Mutations of a helical minibinder against a MazG domain protein

The target is a protein containing a putative catalytic core domain of the NTP pyrophosphohydrolase MazG. The site considered here lies mostly along one helix, which presents a cluster of leucines followed by glutamates interspersed with small residues.

Target sequence: MWAWLEAHHPLGSDPDRTLLLRLLKLSEEAGEVAQAVIGVTGHNPRKGVTHTWQDVEAELCDVAITALIALRTLTPEARTVFARHLARVRDRCMPQPARPDTPAASPAASPTVSAPS

Starting sequence of the 94-residue minibinder: SRRERILREFEELRRVLERVYSRVSDPEDKDIARKLIKGLENHRELYELLSSRGIDASRMAEAIFKLHLFILVGAMKTPEDRRLVREIIEEARQ

Predicted structure:
């Protein structure tokens, strides 16, 4: 991690601070998904089963909502940006008549969506 | 090993964030540091879960380190707390 920081990545201004706080929230929600899955499976033996699959569903919805709020922070055209991106992902993932569509092209490199390997 | 390196980086960043939390004075900046600490712990637990299943989550861990550092350096409200964050990071790099 320190080598990346030494590359002197640009720091945000006050408008960028709002985006950073949205990204912080997004990171928190992703962590809550992980905690819910751990809680459903009882994979943490100290705690046992502490969650339901409905909790996992709720946390995933929270991730999606938080991501859309972050997108809205970047642009008033968030609906259009999302729809265009969704169409692009669907076009890439058209192997089956039933439901070929799936997740995002990379805004900054999301390797899980587009890589066939 | 890569796993050992990643776990050391989780611990290093955790110590940096704890020092930031203890030294920043602005209530919003303290809250940011607290949230970064909690998020880091949640992602460390995810990393260990995935590792236990034979899944190499090193790319995820590196992305989390970058994101938390980016937020830590860029989201502090006050100039004083921004200076404190830079000092703490520089000390940790040595």
């Amino acid at each position: 991690m320190w080598a990346w920081l030494e590359a002197h990545h640009p720091l945000g201004s006050d408008p960028d601070r709002t985006l950073l706080l949205r990204l912080l929230k997004l990171s928190e929600e992703a962590g809550e998904v992980a905690q819910a899955v751990i809680g459903v499976t009882g994979h943490n033996p100290r705690k046992g089963v502490t969650h339901t699959w409905q909790d996992v569903e709720a946390e995933l919805c929270d991730v999606a909502i938080t991501a859309l709020i972050a997108l809205r922070t970047l642009t008033p055209e968030a609906r259009t940006v999302f729809a265009r991106h969704l169409a692009r992902v669907r076009d890439r993932c058209m192997p089956q008549p039933a439901r070929p569509d799936t997740p995002a092209a990379s805004p900054a490199a999301s390797p899980t969506v587009s890589a066939p390997s | 090993s890569r796993r050992e390196r990643i776990l050391r980086e989780f611990e290093e960043l955790r110590r940096v964030l704890e020092r930031v939390y203890s030294r920043v004075s602005d209530p919003e900046d303290k809250d940011i540091a607290r949230k970064l600490i909690k998020g880091l712990e949640n992602h460390r637990e995810l990393y260990e879960l995935l590792s236990s299943r034979g899944i190499d989550a090193s790319r995820m861990a590196e992305a989390i380190f970058k994101l938390h550092l980016f937020i830590l350096v860029g989201a502090m409200k006050t100039p004083e707390d921004r200076r404190l964050v830079r000092e703490i990071i520089e000390e940790a790099r040595q």

All structures and effects described here are computed rather than measured, and rest on how a structure prediction model rates the interface. Each step mutates the current lead, the best binder so far, and is compared with it.

1. E9→L + K66→L + H68→Q + K77→W gives a poorer predicted binder than the starting design. Three charged side chains become hydrophobic, but neither binder is placed reliably on the target, so contacts cannot explain the difference. The starting design remains the current lead.

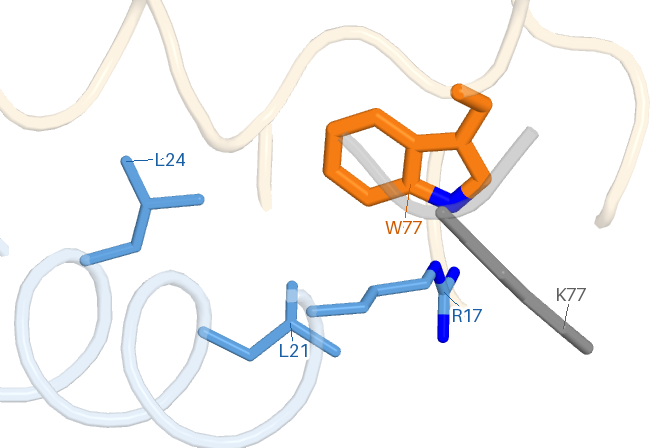
K77→W near target R17, L21 and L24, with the old binder overlaid on the new pose, the old side chain in gray, the new in orange and target residues in blue. Dashes in these pictures mark polar contacts in a single prediction; the text goes by what most predictions agree on, which may be fewer bonds.

2. E12→F + E45→I + I71→Y + K77→E is predicted to impair binding. The mutations are spread over three helices and a loop, and the docking remains too uncertain to assign a cause. None is kept.

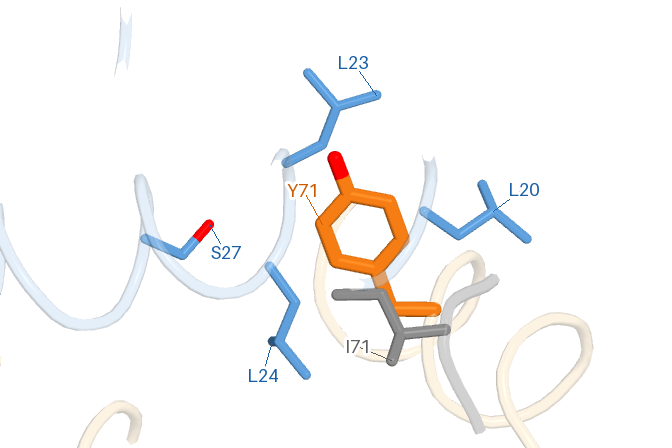
I71→Y with target L20, L23, L24 and S27.

3. K35→R is predicted to stabilize the complex. The binder now adopts a well-defined position, in which R35 of helix 2 lies against target L24 and E28 and forms a salt bridge with the latter. The charge is unchanged, so the advantage probably comes from arginine's longer reach and its flat guanidinium group, which pairs well with a carboxylate. This variant becomes the current lead.

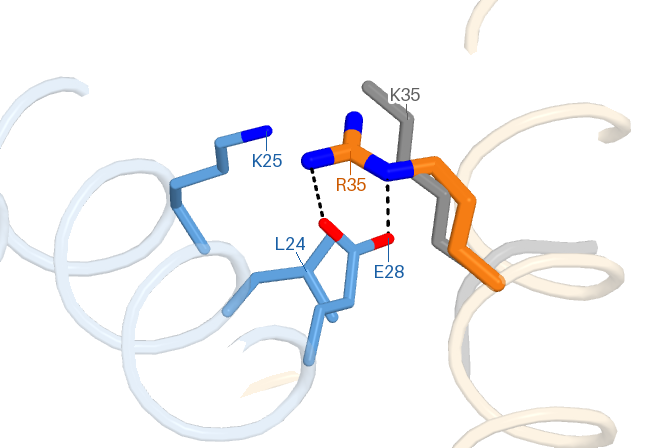
K35→R with target L24, K25 and E28.

4. K77→A leaves predicted binding essentially unchanged. The lysine, in a binder loop, rests against target R17, whereas alanine hardly reaches it. That contact appears to contribute little, and the current lead retains K77.

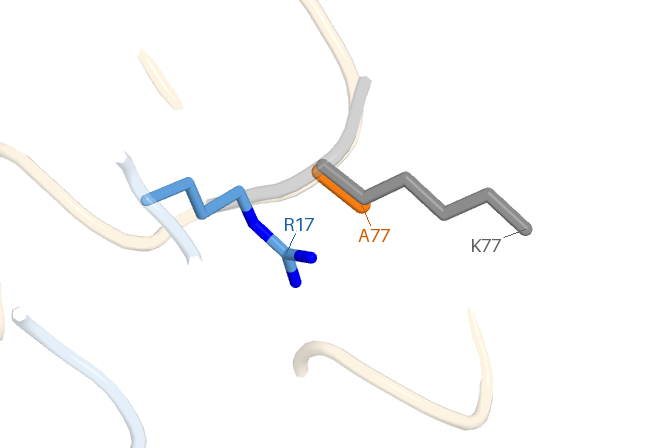
K77→A beside target R17.

5. R35→K + L46→F + L67→F + I89→A is expected to hurt. In the current lead, L46, L67 and I89 touch target A34, L23 and L5, respectively, while the variant has no dependable placement. Reverting the arginine is a plausible cause given step 3, although the two bulkier rings and the shortened side chain may contribute. The set is discarded.

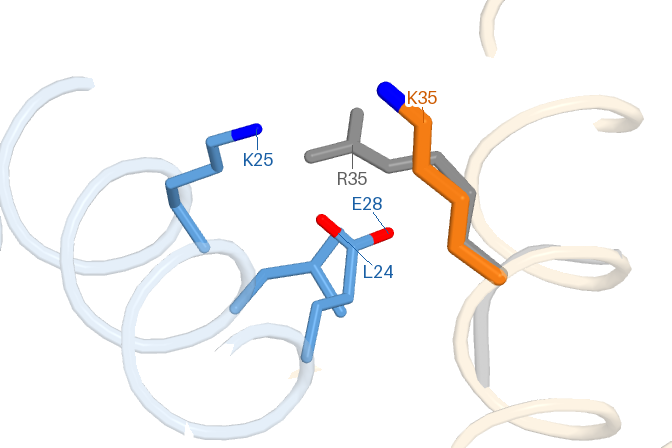
R35→K near target L24, K25 and E28, with the variant overlaid on the earlier pose.

6. L13→N is computed to be unfavorable and is dropped. The leucine, in helix 1, contacts target M1, and with asparagine the binding arrangement becomes uncertain. Asparagine is polar and a poor helix former, so it may disturb the binder's own fold.

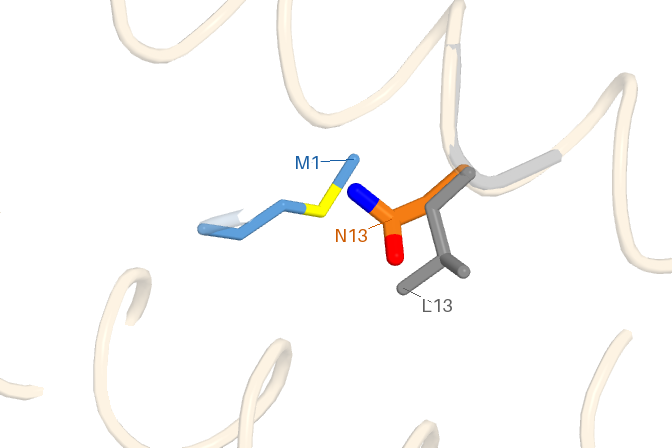
L13→N near target M1, with the variant overlaid on the earlier pose.

7. G39→I + N42→D is predicted to improve binding, and both helix 2 mutations are carried forward. Where glycine makes no lasting contact, I39 fits against target S27 and E28. D42 preserves the asparagine's contacts with target G31 and Q35, including the hydrogen bond to Q35, but brings a negative charge near target E32. Binder K38 gains a salt bridge to that glutamate. The added packing and ion pair may outweigh the repulsion, though the two mutations cannot be judged separately.

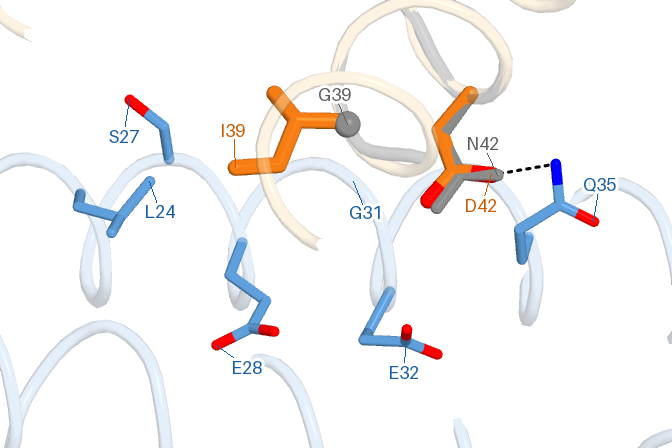
G39→I + N42→D with target L24, S27, E28, G31, E32 and Q35.

8. H43→F + L49→Y + A75→I + K77→A yields a better predicted binder, which becomes the current lead. On helix 2, F43 touches target G31 as well as A30, and Y49 reaches target I38 as well as H43. On helix 3, I75 keeps a backbone hydrogen bond to target R17 and extends its packing from L20 to L21 and L24. Binder I71 shifts from target L24 to L23, while binder I32 and L67 lose leucine contacts. Broader nonpolar coverage by the three larger side chains is the likely benefit, since K77→A alone is neutral.

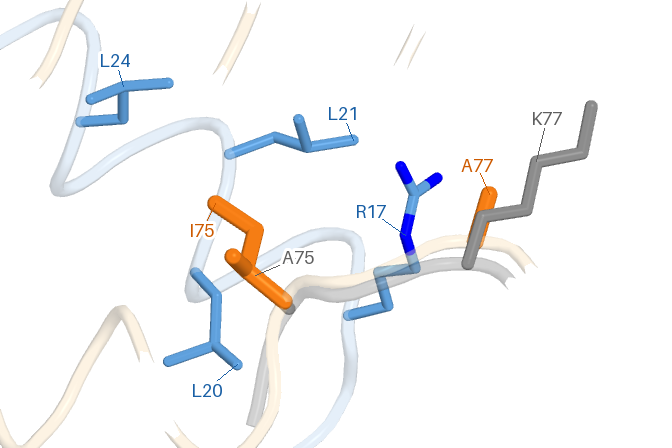
A75→I + K77→A with target R17, L20, L21 and L24.

9. E28→D + Y49→I is predicted to destabilize the complex. Binder E28, on helix 2, forms a salt bridge with target R17 that aspartate, one methylene shorter, fails to maintain. I49 still meets target I38 and H43. The lost ion pair is thus the more visible explanation, but removal of the aromatic ring may also matter. Neither mutation is retained.

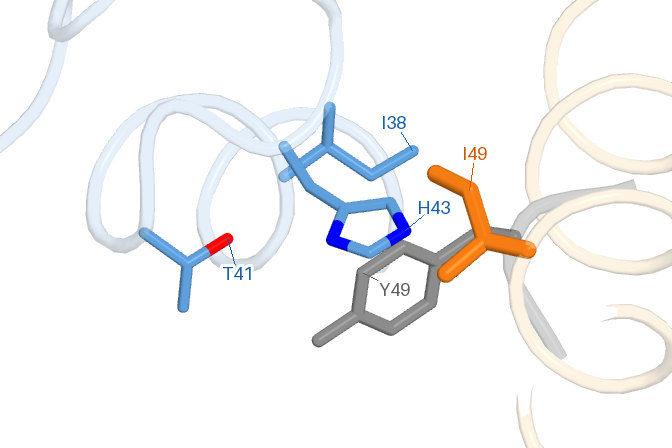
Y49→I with target I38, T41 and H43.

10. L13→F + E45→D is expected to help, and the pair enters the current lead. D45, on helix 2, keeps the hydrogen bond to target Q35 but no longer touches I38. Position 13 loses target M1, and neighboring helix 1 residues let go of target M1 and W2. Meanwhile binder I39 gains contact with target L24, and binder H68 settles against target S27 with a hydrogen bond. A closer fit at the center of the site seems to compensate for losses at its edge.

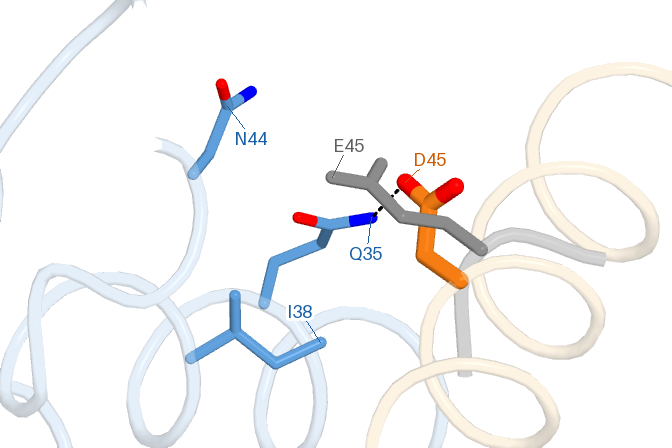
E45→D with target Q35, I38 and N44.

11. F13→Y makes a poorer predicted binder, so F13 stays. Neither ring engages the target consistently, and the contacts offer no explanation. Together with the asparagine result, this suggests that position 13 prefers a wholly nonpolar side chain, perhaps for packing within the binder.

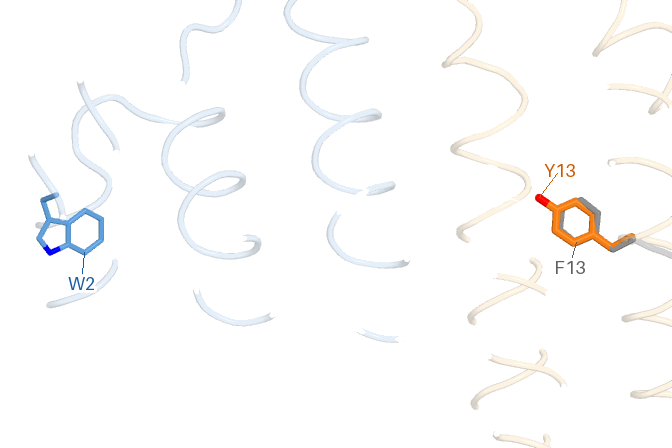
F13→Y with target W2.

12. D42→E + R93→Q is predicted to impair binding. E42 still lies against target G31 and Q35 but loses the hydrogen bond to Q35. Q93, on helix 4, stays against target W2 but lacks the arginine's salt bridge to target E6. Either polar loss could be responsible, and the current lead is unchanged.

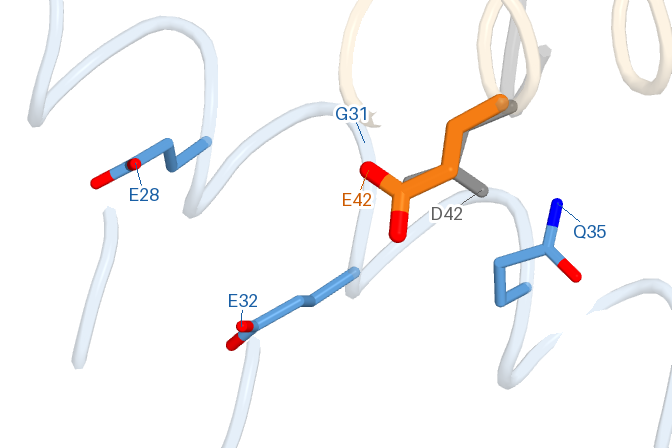
D42→E with target E28, G31, E32 and Q35.

13. E41→L + E48→D + L69→M + F70→R is computed to be favorable and is adopted. On helix 2, position 41 only grazes target Q35 and position 48 has no persistent partner, before or after. On helix 3, position 69 gives up target W2 and L5, and position 70 gives up target P15 and L20. Binder F43 also loses target G31. These losses do not account for the gain, but they suggest that the contacts involved are dispensable.

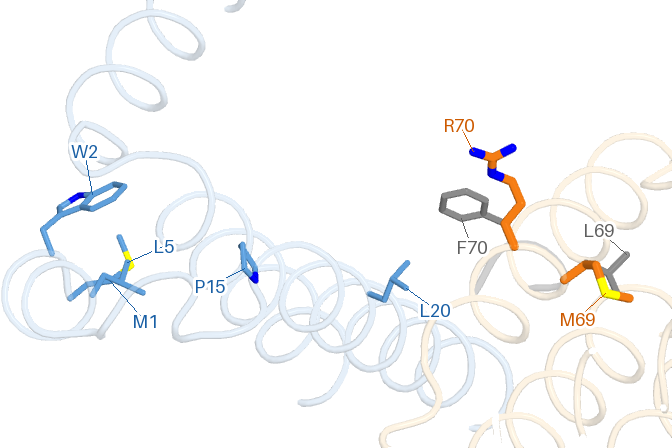
L69→M + F70→R with target M1, W2, L5, P15 and L20.

14. K38→H + I39→N + D42→Q + F43→T is predicted to destabilize the complex severely and is rejected. H38 loses the salt bridge to target E32, N39 keeps target E28 but loses L24 and S27, and T43 no longer reaches target A30. Q42 hydrogen-bonds to target E32 in place of Q35. Binder I32 and H68 lose packing too. The size of the effect probably reflects several adjacent interactions failing together in the middle of helix 2.

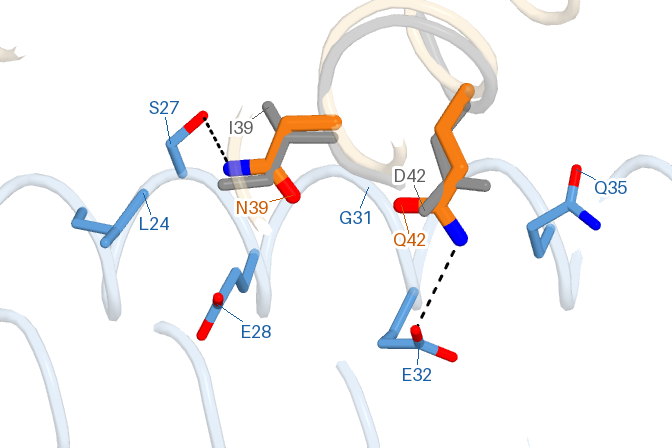
I39→N + D42→Q with target L24, S27, E28, G31, E32 and Q35.

15. I39→N + D42→N + D45→R + Y49→E produces a far poorer predicted binder, also set aside. N39 gains a hydrogen bond to target S27 but leaves L24, and N42 loses target G31 and the hydrogen bond to Q35. R45 adds packing against target Q35 and I38, whereas E49 retains I38 but loses target T41 and H43. The new contacts apparently cannot replace the old. I39→N is shared with step 14, which casts suspicion on it without isolating its effect.

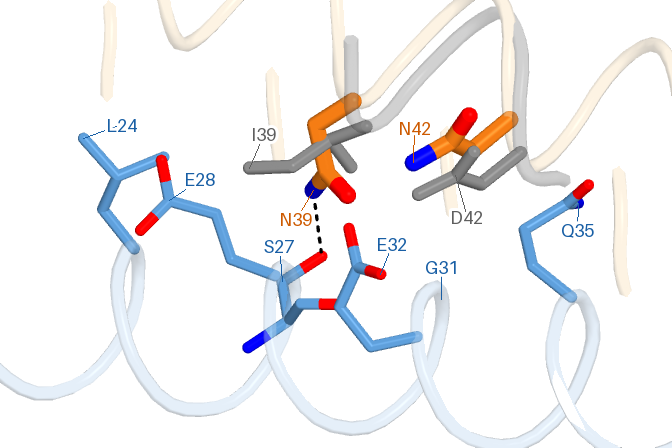
I39→N + D42→N with target L24, S27, E28, G31, E32 and Q35.

16. R35→L + A77→Q is expected to hurt and is not kept. L35 still contacts target L24 and E28 but cannot form the salt bridge, while Q77 restores contact with target R17. Because that loop contact makes little difference in step 4, the missing ion pair is the likelier cause.

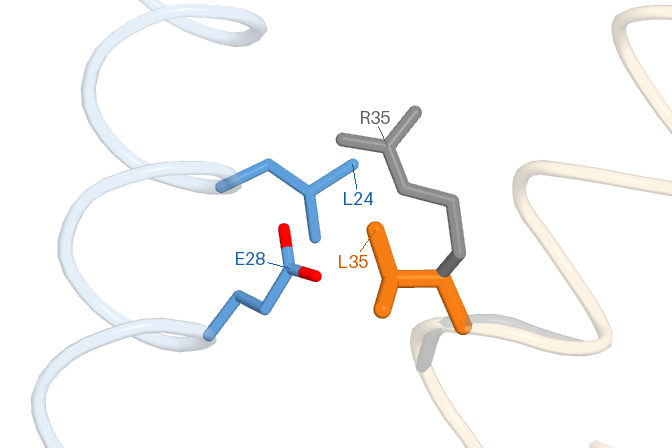
R35→L near target L24 and E28, with the old binder overlaid on the new pose.

The best design overall emerges from step 13 and combines the mutations of steps 3, 7, 8, 10 and 13. It is a far better predicted binder than the starting design, and its interface is modelled with confidence.

Final sequence: SRRERILREFEEFRRVLERVYSRVSDPEDKDIARRLIKILLDFRDLYDYLSSRGIDASRMAEAIFKLHMRILVGIMATPEDRRLVREIIEEARQ

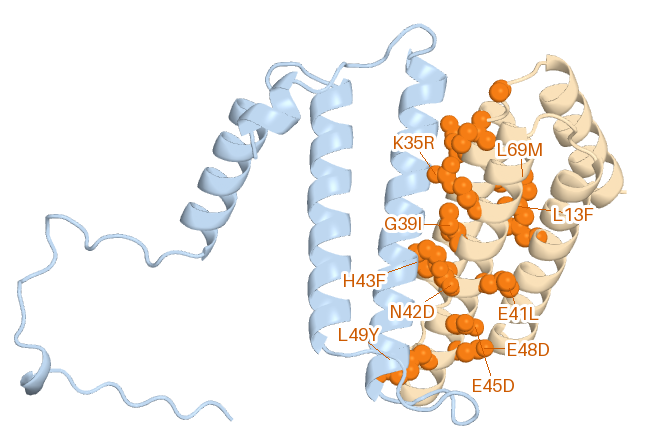
The whole final complex, with the target in pale blue, the binder in pale orange and side chains that differ from the start as orange spheres.

For this target, the predictions favor an interface carried by binder helix 2 and supported by helix 3. Aliphatic side chains at binder positions 32, 36, 39, 71 and 75 cover the target's L20, L21, L23 and L24. Farther along, binder F43 and L46 rest on the small target residues A30 and A34, and the ring of binder Y49 spans target I38, T41 and H43.

Around this nonpolar strip, the predictions favor complementary charges with sufficient reach: arginine at binder position 35 for target E28, lysine at 38 for target E32, and glutamate at 28 for target R17. Of these, only the arginine is supported by a single mutation. Binder D42 and D45 supply hydrogen bonds to target Q35, and binder H68 to target S27. The changes to avoid are those that break these salt bridges, add polarity at binder position 13, or, judging from combined mutations, replace the large side chains at 39, 43 and 49 with smaller polar ones.